# Editing a minibinder against ribosomal protein S24e

The target was 30S ribosomal protein S24e from Nitrososphaerota: MEFIETNQTYNKLLKRHELHALIEFEQSPPTRKEMAQAIASRFNVPENHVVILKMECLFGSRRMRVHSHIYDNADDMRRFERGYILKRNELVQ

The starting binder had 72 residues: SEEFDEDELLIIDFFRVVKERVPMSPKAKEKFERMKKKYLKKLKEAKKSGKDVEDVFEEMQKEVFKLIDEIQ

Co-folded model of the target and the binder:
């Protein structure tokens, strides 16, 4: 997959990066896990600090919009992310 | 006012996220609302006196996290 556009800001009070990306995939859309791994690799952070909030395929294209939070530490991640999002990302039991 | 500056928006957003993500009683909500007003005022005072706004953010973070821990 390829990152076509990235827009990120750092929220210093919540200690997280807030990322909006446009990606292009070759054959099939990436899974949530694959997307988290790609973001972790690109930003050189642990995969378990990456939260995927939303993945939306653009109709009629091989492009996807991704909304993600990248936390400095897992404690703040567990504090400020909704529990169902953490479960969906397999970051809590 | 017509607009909030960037630092004010950071404080407003911080308390919005806390309110949305931390379960709390109506009394706790009132405490966080008073705390938000307190720190918006401290931010204005720091800017007028030329003090470092990062000190305001650090103090606010500590007080907020302490209160979150107390209500959990």
């Amino acid at each position: 997959m390829e990152f076509i556009e990235t827009n990120q800001t750092y929220n210093k009070l919540l200690k997280r990066h807030e990322l909006h990306a446009l990606i292009e995939f070759e054959q099939s859309p990436p899974t949530r896990k694959e997307m988290a791994q790609a973001i972790a690799s690109r930003f050189n952070v642990p995969e378990n600090h990456v939260v995927i909030l939303k993945m939306e395929c653009l109709f009629g294209s091989r492009r996807m919009r991704v909304h993600s939070h990248i936390y400095d530490n897992a404690d703040d991640m567990r504090r400020f992310e909704r529990g169902y999002i953490l479960k969906r990302n397999e970051l809590v039991q | 006012s017509e607009e909030f500056d960037e630092d004010e928006l950071l404080i407003i957003d911080f308390f919005r996220v806390v309110k949305e993500r931390v379960p709390m009683s109506p009394k706790a909500k009132e405490k966080f609302e008073r705390m938000k007003k307190k720190y918006l005022k401290k931010l204005k005072e720091a800017k007028k006196s030329g003090k470092d706004v990062e000190d305001v953010f650090e103090e606010m973070q500590k007080e907020v996290f302490k209160l979150i821990d107390e209500i959990q």

The site had two parts. One stretch of the target, Y10 to R16, displayed the loop residues L13 and L14 between two lysines, K12 and K15. The other, running from D76 to G83, presented F80 among charged side chains. Helices 1 and 3 of the binder lay against both.

All structures and binding effects described here came from computation rather than measurement. Each mutant was built from, and compared with, the best design so far, called the parent sequence.

## Helices 1 and 3 at the edges of the site

The first mutant combined D13Y, E20Y and F65W. Binder D13 had hydrogen-bonded to target N11, E20 had no steady partner, and F65 had rested on target R79 and F80. The predicted effect was unfavorable for binding. The mutant could not be placed reliably on the target, so no contact explained the loss, and the edits were dropped.

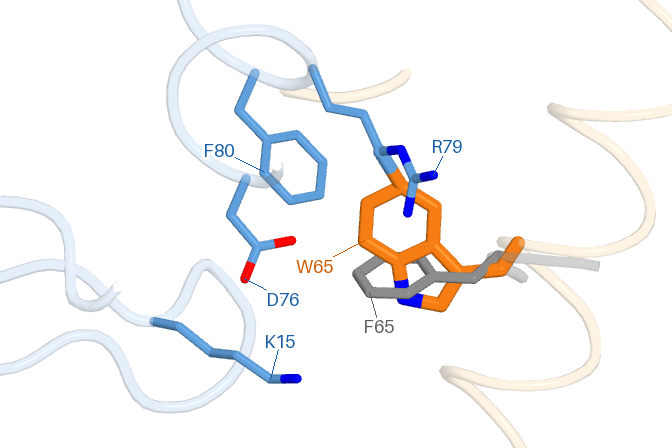
The F65W edit near target K15, D76, R79 and F80, with the old side chain gray, the new one orange and target residues blue. Throughout, dashed lines are the polar contacts of just the one model drawn; the text goes by what most predictions agree on, which may be fewer bonds.

Q61R replaced a glutamine that had hydrogen-bonded to the backbone of target K12 and L13. The binder with Q61R was predicted to outbind the parent sequence, and took its place. The arginine kept the bond to target L13, lay against L13 and K15, and formed a salt bridge with D76. Its long, charged side chain thus linked both parts of the site, which probably outweighed repulsion from target K15. Binder R21 also shifted from target R82 toward R78 and R79.

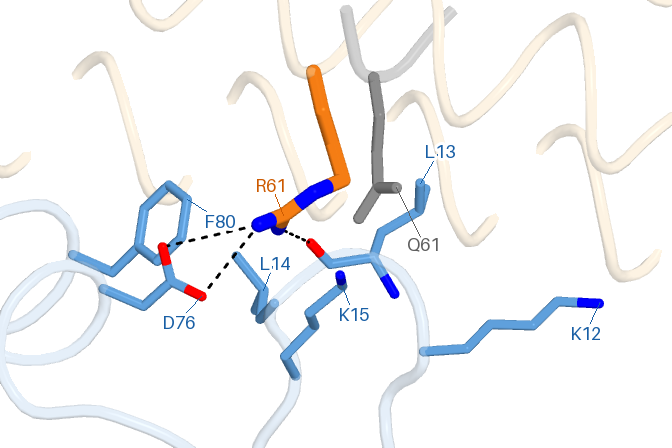
Q61R among target K12, L13, L14, K15, D76 and F80.

## Helix 1 beside the target's leucine loop

L10E changed a leucine that had packed against target K12 and L13. In the predictions, this variant bound far less strongly, and it was discarded. Glutamate made a salt bridge with target K12 but lost touch with L13. The ion pair apparently did not repay the cost of exchanging nonpolar packing for a charge.

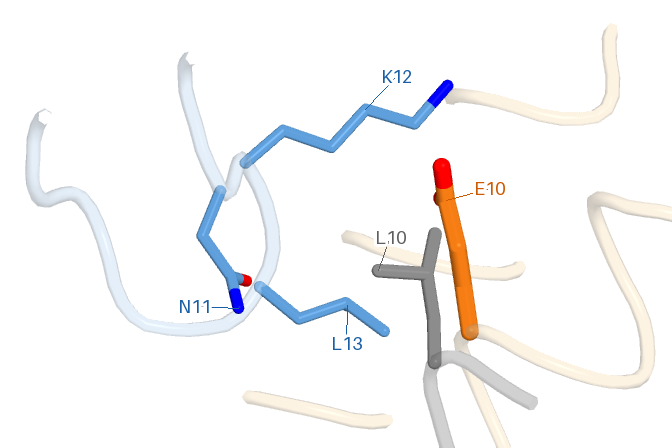
L10E beside target N11, K12 and L13.

The next mutant carried L10N, F14Y and E54K. Besides that same leucine, it altered F14, which had covered target L13, L14 and F80, and E54, which had paired with target K12. The computed effect was highly favorable for binding, and all three edits entered the parent sequence.

Binder N10 lay against target N11, hydrogen-bonded to it through its own backbone, and also bonded to the backbone of target K12. Y14 kept the old ring's partners, while K54 had no steady contact. Elsewhere, binder I11 reached target L13, and binder D69 lost its salt bridge with target R79. The new hydrogen bonds were a plausible source of the gain, although this mutant could not separate the edits.

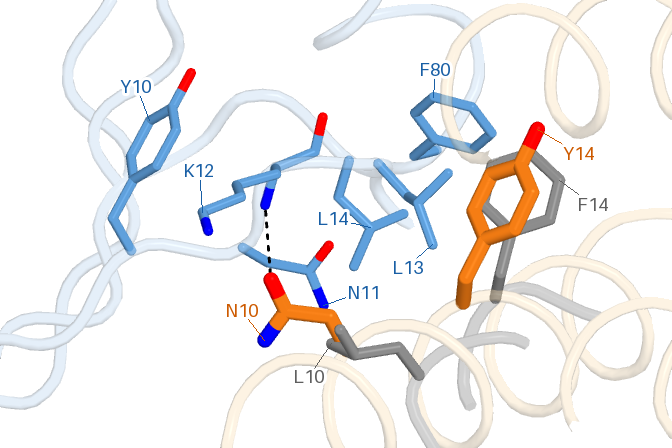
F14Y and L10N with target Y10 through L14, and F80.

N10E then exchanged the asparagine, with its bonds to target N11 and K12, for a longer, charged residue. The binder with N10E was predicted to underperform the parent sequence by a wide margin. Glutamate paired with target K12, but both hydrogen bonds vanished, as did the contact of binder I11 with target L13. A close fit to the loop seemed to matter more than charge pairing, and N10 stayed.

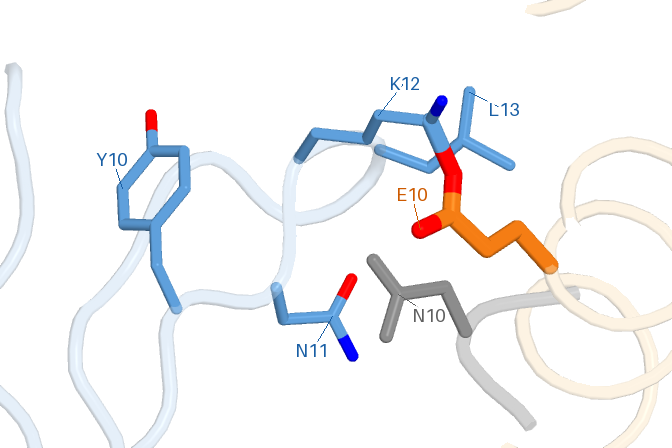
N10E beside target Y10, N11, K12 and L13.

## Contacts spanning the two parts of the site

E20D, R61W and F65S came together. Binder E20 had by now formed a salt bridge with target R82, R61 had linked target L13 to D76, and F65 had covered target R79 and F80. The variant was expected to bind far less strongly and was set aside. No dependable bound arrangement emerged. Tryptophan cannot form arginine's salt bridge and serine offers little packing surface, so either might have contributed.

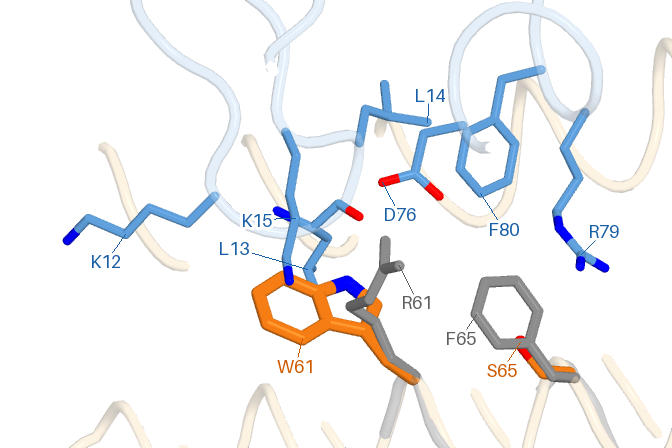
R61W and F65S laid onto the parent's pose, near target L13, K15, D76, R79 and F80.

Another mutant combined E6D, R61K and F65Y, changing a glutamate that had grazed target Y10 and the same two helix 3 residues. The modelled effect was strongly unfavorable for binding, and the parent sequence stood. The binder's placement was uncertain, leaving the cause open. Each edit preserved charge or aromatic character, yet that similarity was not enough.

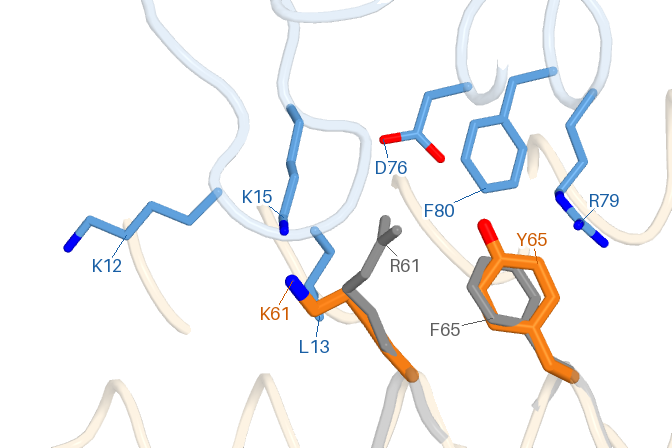
R61K and F65Y overlaid on the parent's pose, near target L13, K15, D76, R79 and F80.

N10E, Y14I and R21G all fell in helix 1. N10 had bonded to target N11 and K12, Y14 had covered the target's leucines and F80, and R21 had hydrogen-bonded to the backbone of target R79 and E81. This binder was predicted to fall far short of the parent sequence and was rejected. It had no well-defined position on the target. N10E had been costly alone, so the harm done by the other edits was unclear.

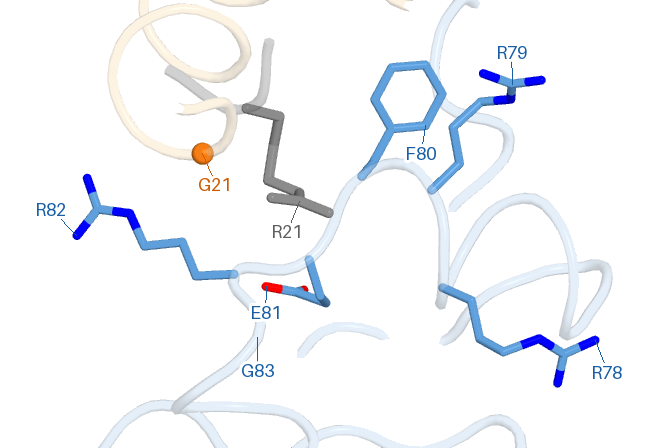
R21G beside the target stretch from R78 to G83.

N10Y, F57Y and R61M surrounded the leucine loop, where N10 and R61 had bonded to the target backbone and F57 had leaned on target K12 and L13. By computation, the variant bound far less strongly, and it was not kept. Its contacts could not be assigned with confidence, though the loss of polar anchors on both helices was a reasonable suspicion.

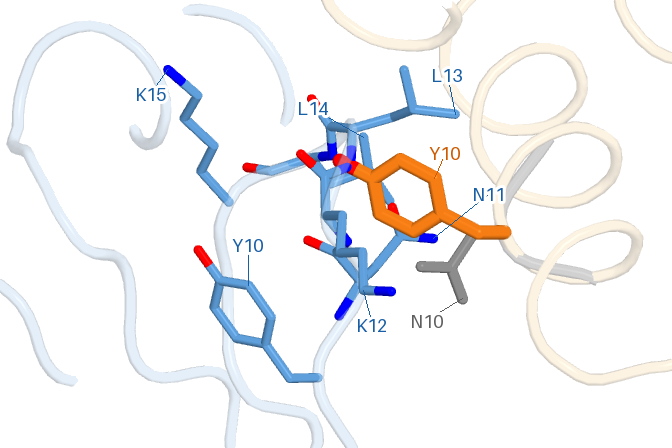
Binder edit N10Y laid onto the parent's pose, beside target Y10 through K15.

## Packing around target L13 and F80

N10L restored the original leucine in place of the asparagine bonded to target N11 and K12. The predicted effect was highly unfavorable for binding, so N10 remained. Leucine again touched target K12 and L13 but made no hydrogen bonds, and binder I11 lost target L13. This reversal isolated position 10 and supported a major role for asparagine in the earlier triple mutant.

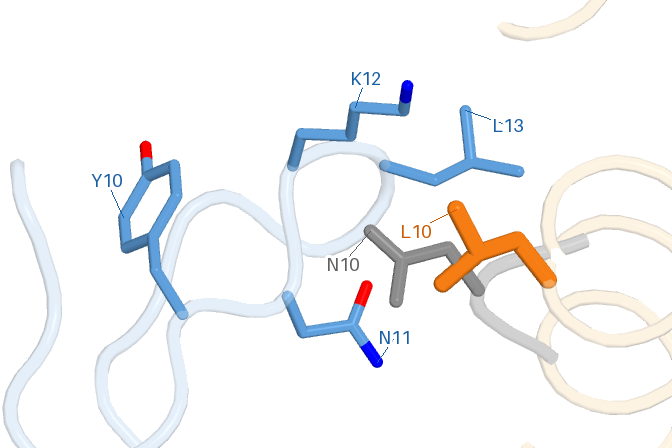
N10L beside target Y10, N11, K12 and L13.

F65M replaced the ring lying on target R79 and F80 with a flexible chain. The binder with F65M roughly matched the parent sequence in predicted binding, and F65 was retained. Methionine touched the same residues, suggesting that nonpolar surface served here without an aromatic ring.

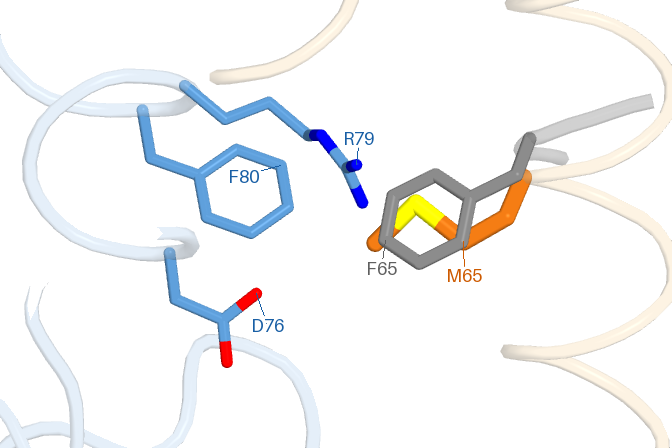
F65M near target D76, R79 and F80.

D5S, Y14F and M60I followed. Binder D5, in a loop, had no lasting target contact; Y14 had covered target L13, L14 and F80; and M60 had touched target L13. The variant was expected to bind more strongly and became the parent sequence. Contact partners were unchanged and did not explain the gain, but the tyrosine hydroxyl at position 14 appeared dispensable.

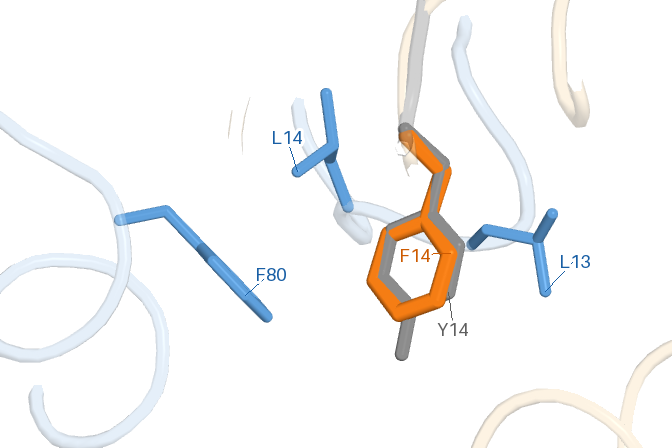
Y14F against target L13, L14 and F80.

## Polar residues around the nonpolar patch

The next mutant carried D7Q, F14L and R61Y. Binder D7 had paired with target K12, F14 had covered the nonpolar patch, and R61 had joined target L13 to D76. The computed effect was strongly unfavorable for binding, and the edits were dropped. No trustworthy complex was obtained, although removing charged partners for both target K12 and D76 could have played a part.

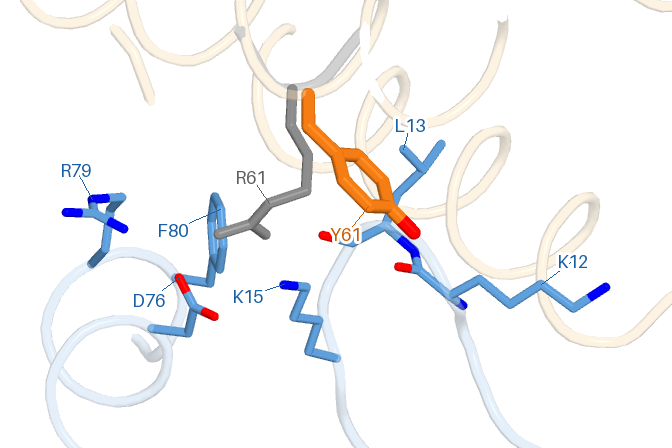
R61Y overlaid on the parent's pose, near target K12, L13, K15, D76, R79 and F80.

N10E was then combined with D13E and P26G. N10 had bonded to target N11 and K12, D13 had only brushed target N11, and P26, in helix 2, had no steady partner. This binder was predicted to underperform the parent sequence and was not adopted. E13 gained a salt bridge with target R16, and E10 engaged both the charge and the backbone of target K12. The bond to target N11 was missing, however, which may have mattered more.

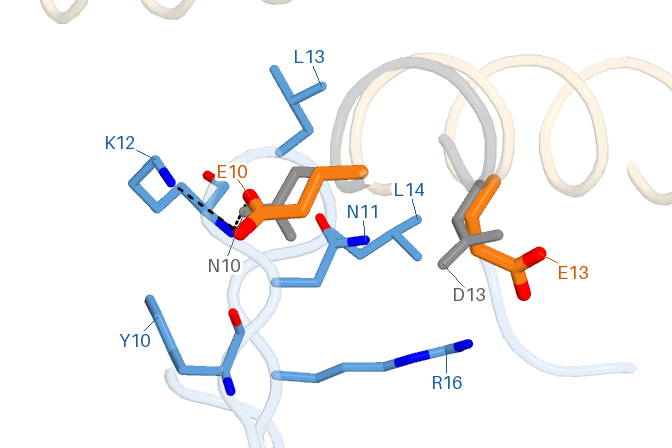
N10E and D13E with target Y10 through L14, and R16.

V17S, R21K and F57M came next. V17 had touched target L14 and F80, R21 had lain along target F80 to R82 while bonding to the backbone, and F57 had met target K12 and L13. In the model, the variant bound less strongly, so the parent sequence stood. Neither S17 nor K21 touched target F80, although K21 still bonded to the backbone, and M57 lost target K12. Binder V18 picked up target F80, apparently too little to offset the lost packing.

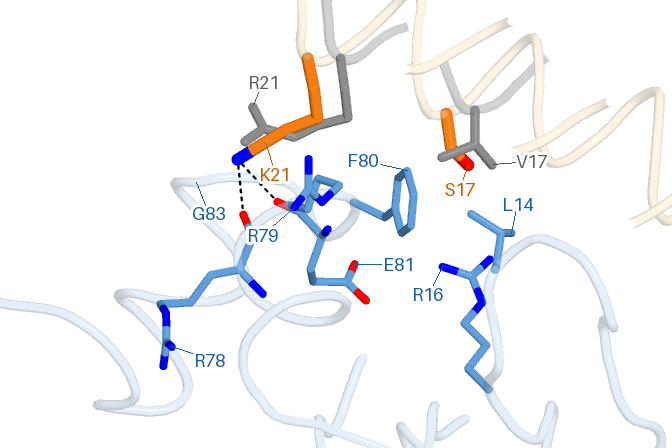
R21K and V17S near target L14 and R78 through E81.

N10E was also made alone in this parent sequence, again replacing the asparagine bonded to target N11 and K12. The predicted effect was highly unfavorable for binding, and the edit was rejected. Glutamate paired with target K12 and bonded to the backbone of K12 and L13, but lacked the bond to N11. That absence, or the cost of stripping water from a carboxylate, may have outweighed its new contacts. The milder loss alongside D13E and P26G suggested that one or both had partly compensated.

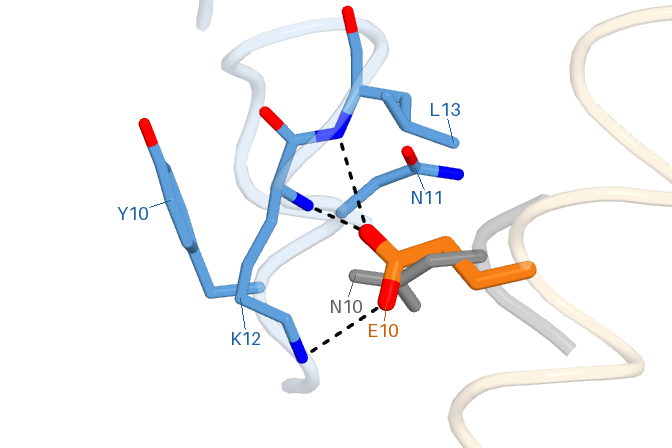
N10E with target Y10, N11, K12 and L13.

D7W, N10K and R61K changed the salt-bridge partner of target K12, the asparagine beside target N11, and the arginine reaching target D76. This binder was predicted to trail the parent sequence badly and was discarded. Its position on the target was unresolved. Removing an acid and adding a lysine near target K12 might have created repulsion.

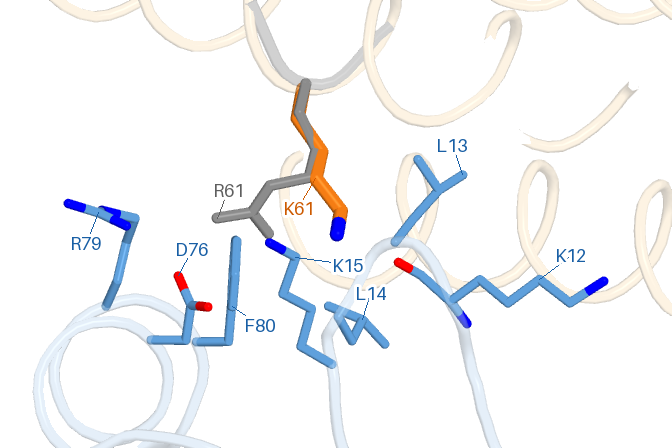
R61K laid onto the parent's pose, near target K12 through K15, D76, R79 and F80.

R61Y alone replaced the arginine that had contacted target L13, K15 and D76. The variant was expected to bind less strongly, and R61 stayed. Tyrosine touched only target K15, losing the backbone bond to L13 and the salt bridge with D76. Relief from the nearby positive charge seemed a poor exchange for those links.

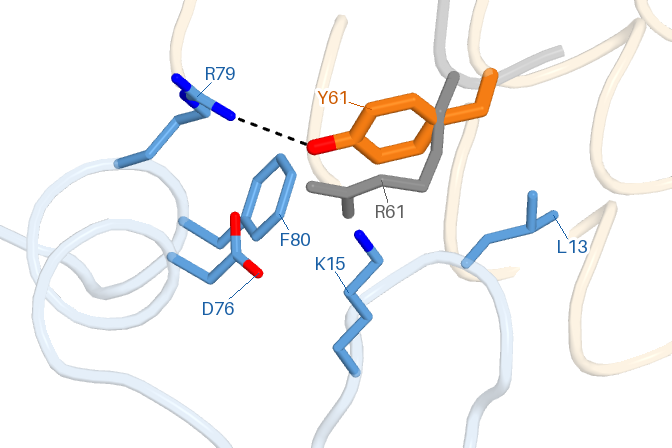
R61Y near target L13, K15, D76, R79 and F80.

## The interface as a whole

The best design carried D5S, L10N, E54K, M60I and Q61R. Its interface was modelled with confidence, and its predicted binding was far better than that of the starting binder.

Its sequence was: SEEFSEDELNIIDFFRVVKERVPMSPKAKEKFERMKKKYLKKLKEAKKSGKDVKDVFEEIRKEVFKLIDEIQ

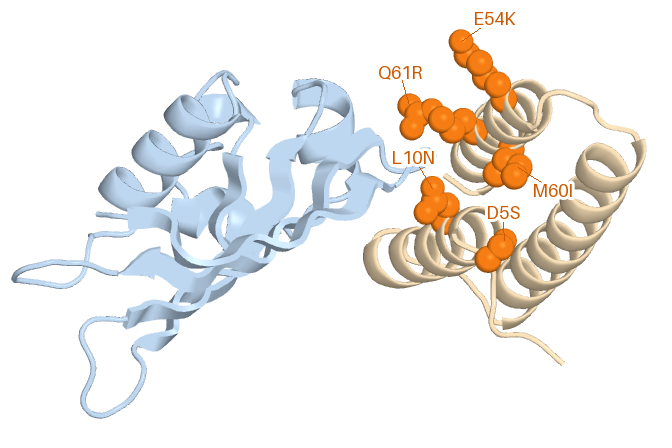
The final complex, with the target pale blue, the binder pale orange and side chains that differ from the start as orange spheres.

The predictions favored a nonpolar cover over target L13, L14 and F80, bordered by well-placed polar groups. Binder I11, F14, V17, F57, I60 and F65 supplied the cover. Position 14 accommodated phenylalanine or tyrosine, and position 65 phenylalanine or methionine. The clearest preferences were asparagine at position 10, hydrogen-bonded to target N11 and K12, and arginine at position 61, linking the backbone of target L13 to D76. Binder R21 bonded to the target backbone around F80 and binder D7 paired with target K12, although neither was edited alone.

The predictions disfavored glutamate or leucine at position 10 and tyrosine at position 61. Smaller side chains at positions 14, 17, 21 and 57, and lysine at 61, also fared poorly, but only in combination with other edits. An added salt bridge was no assurance of better predicted binding when it displaced a closely fitting neutral residue.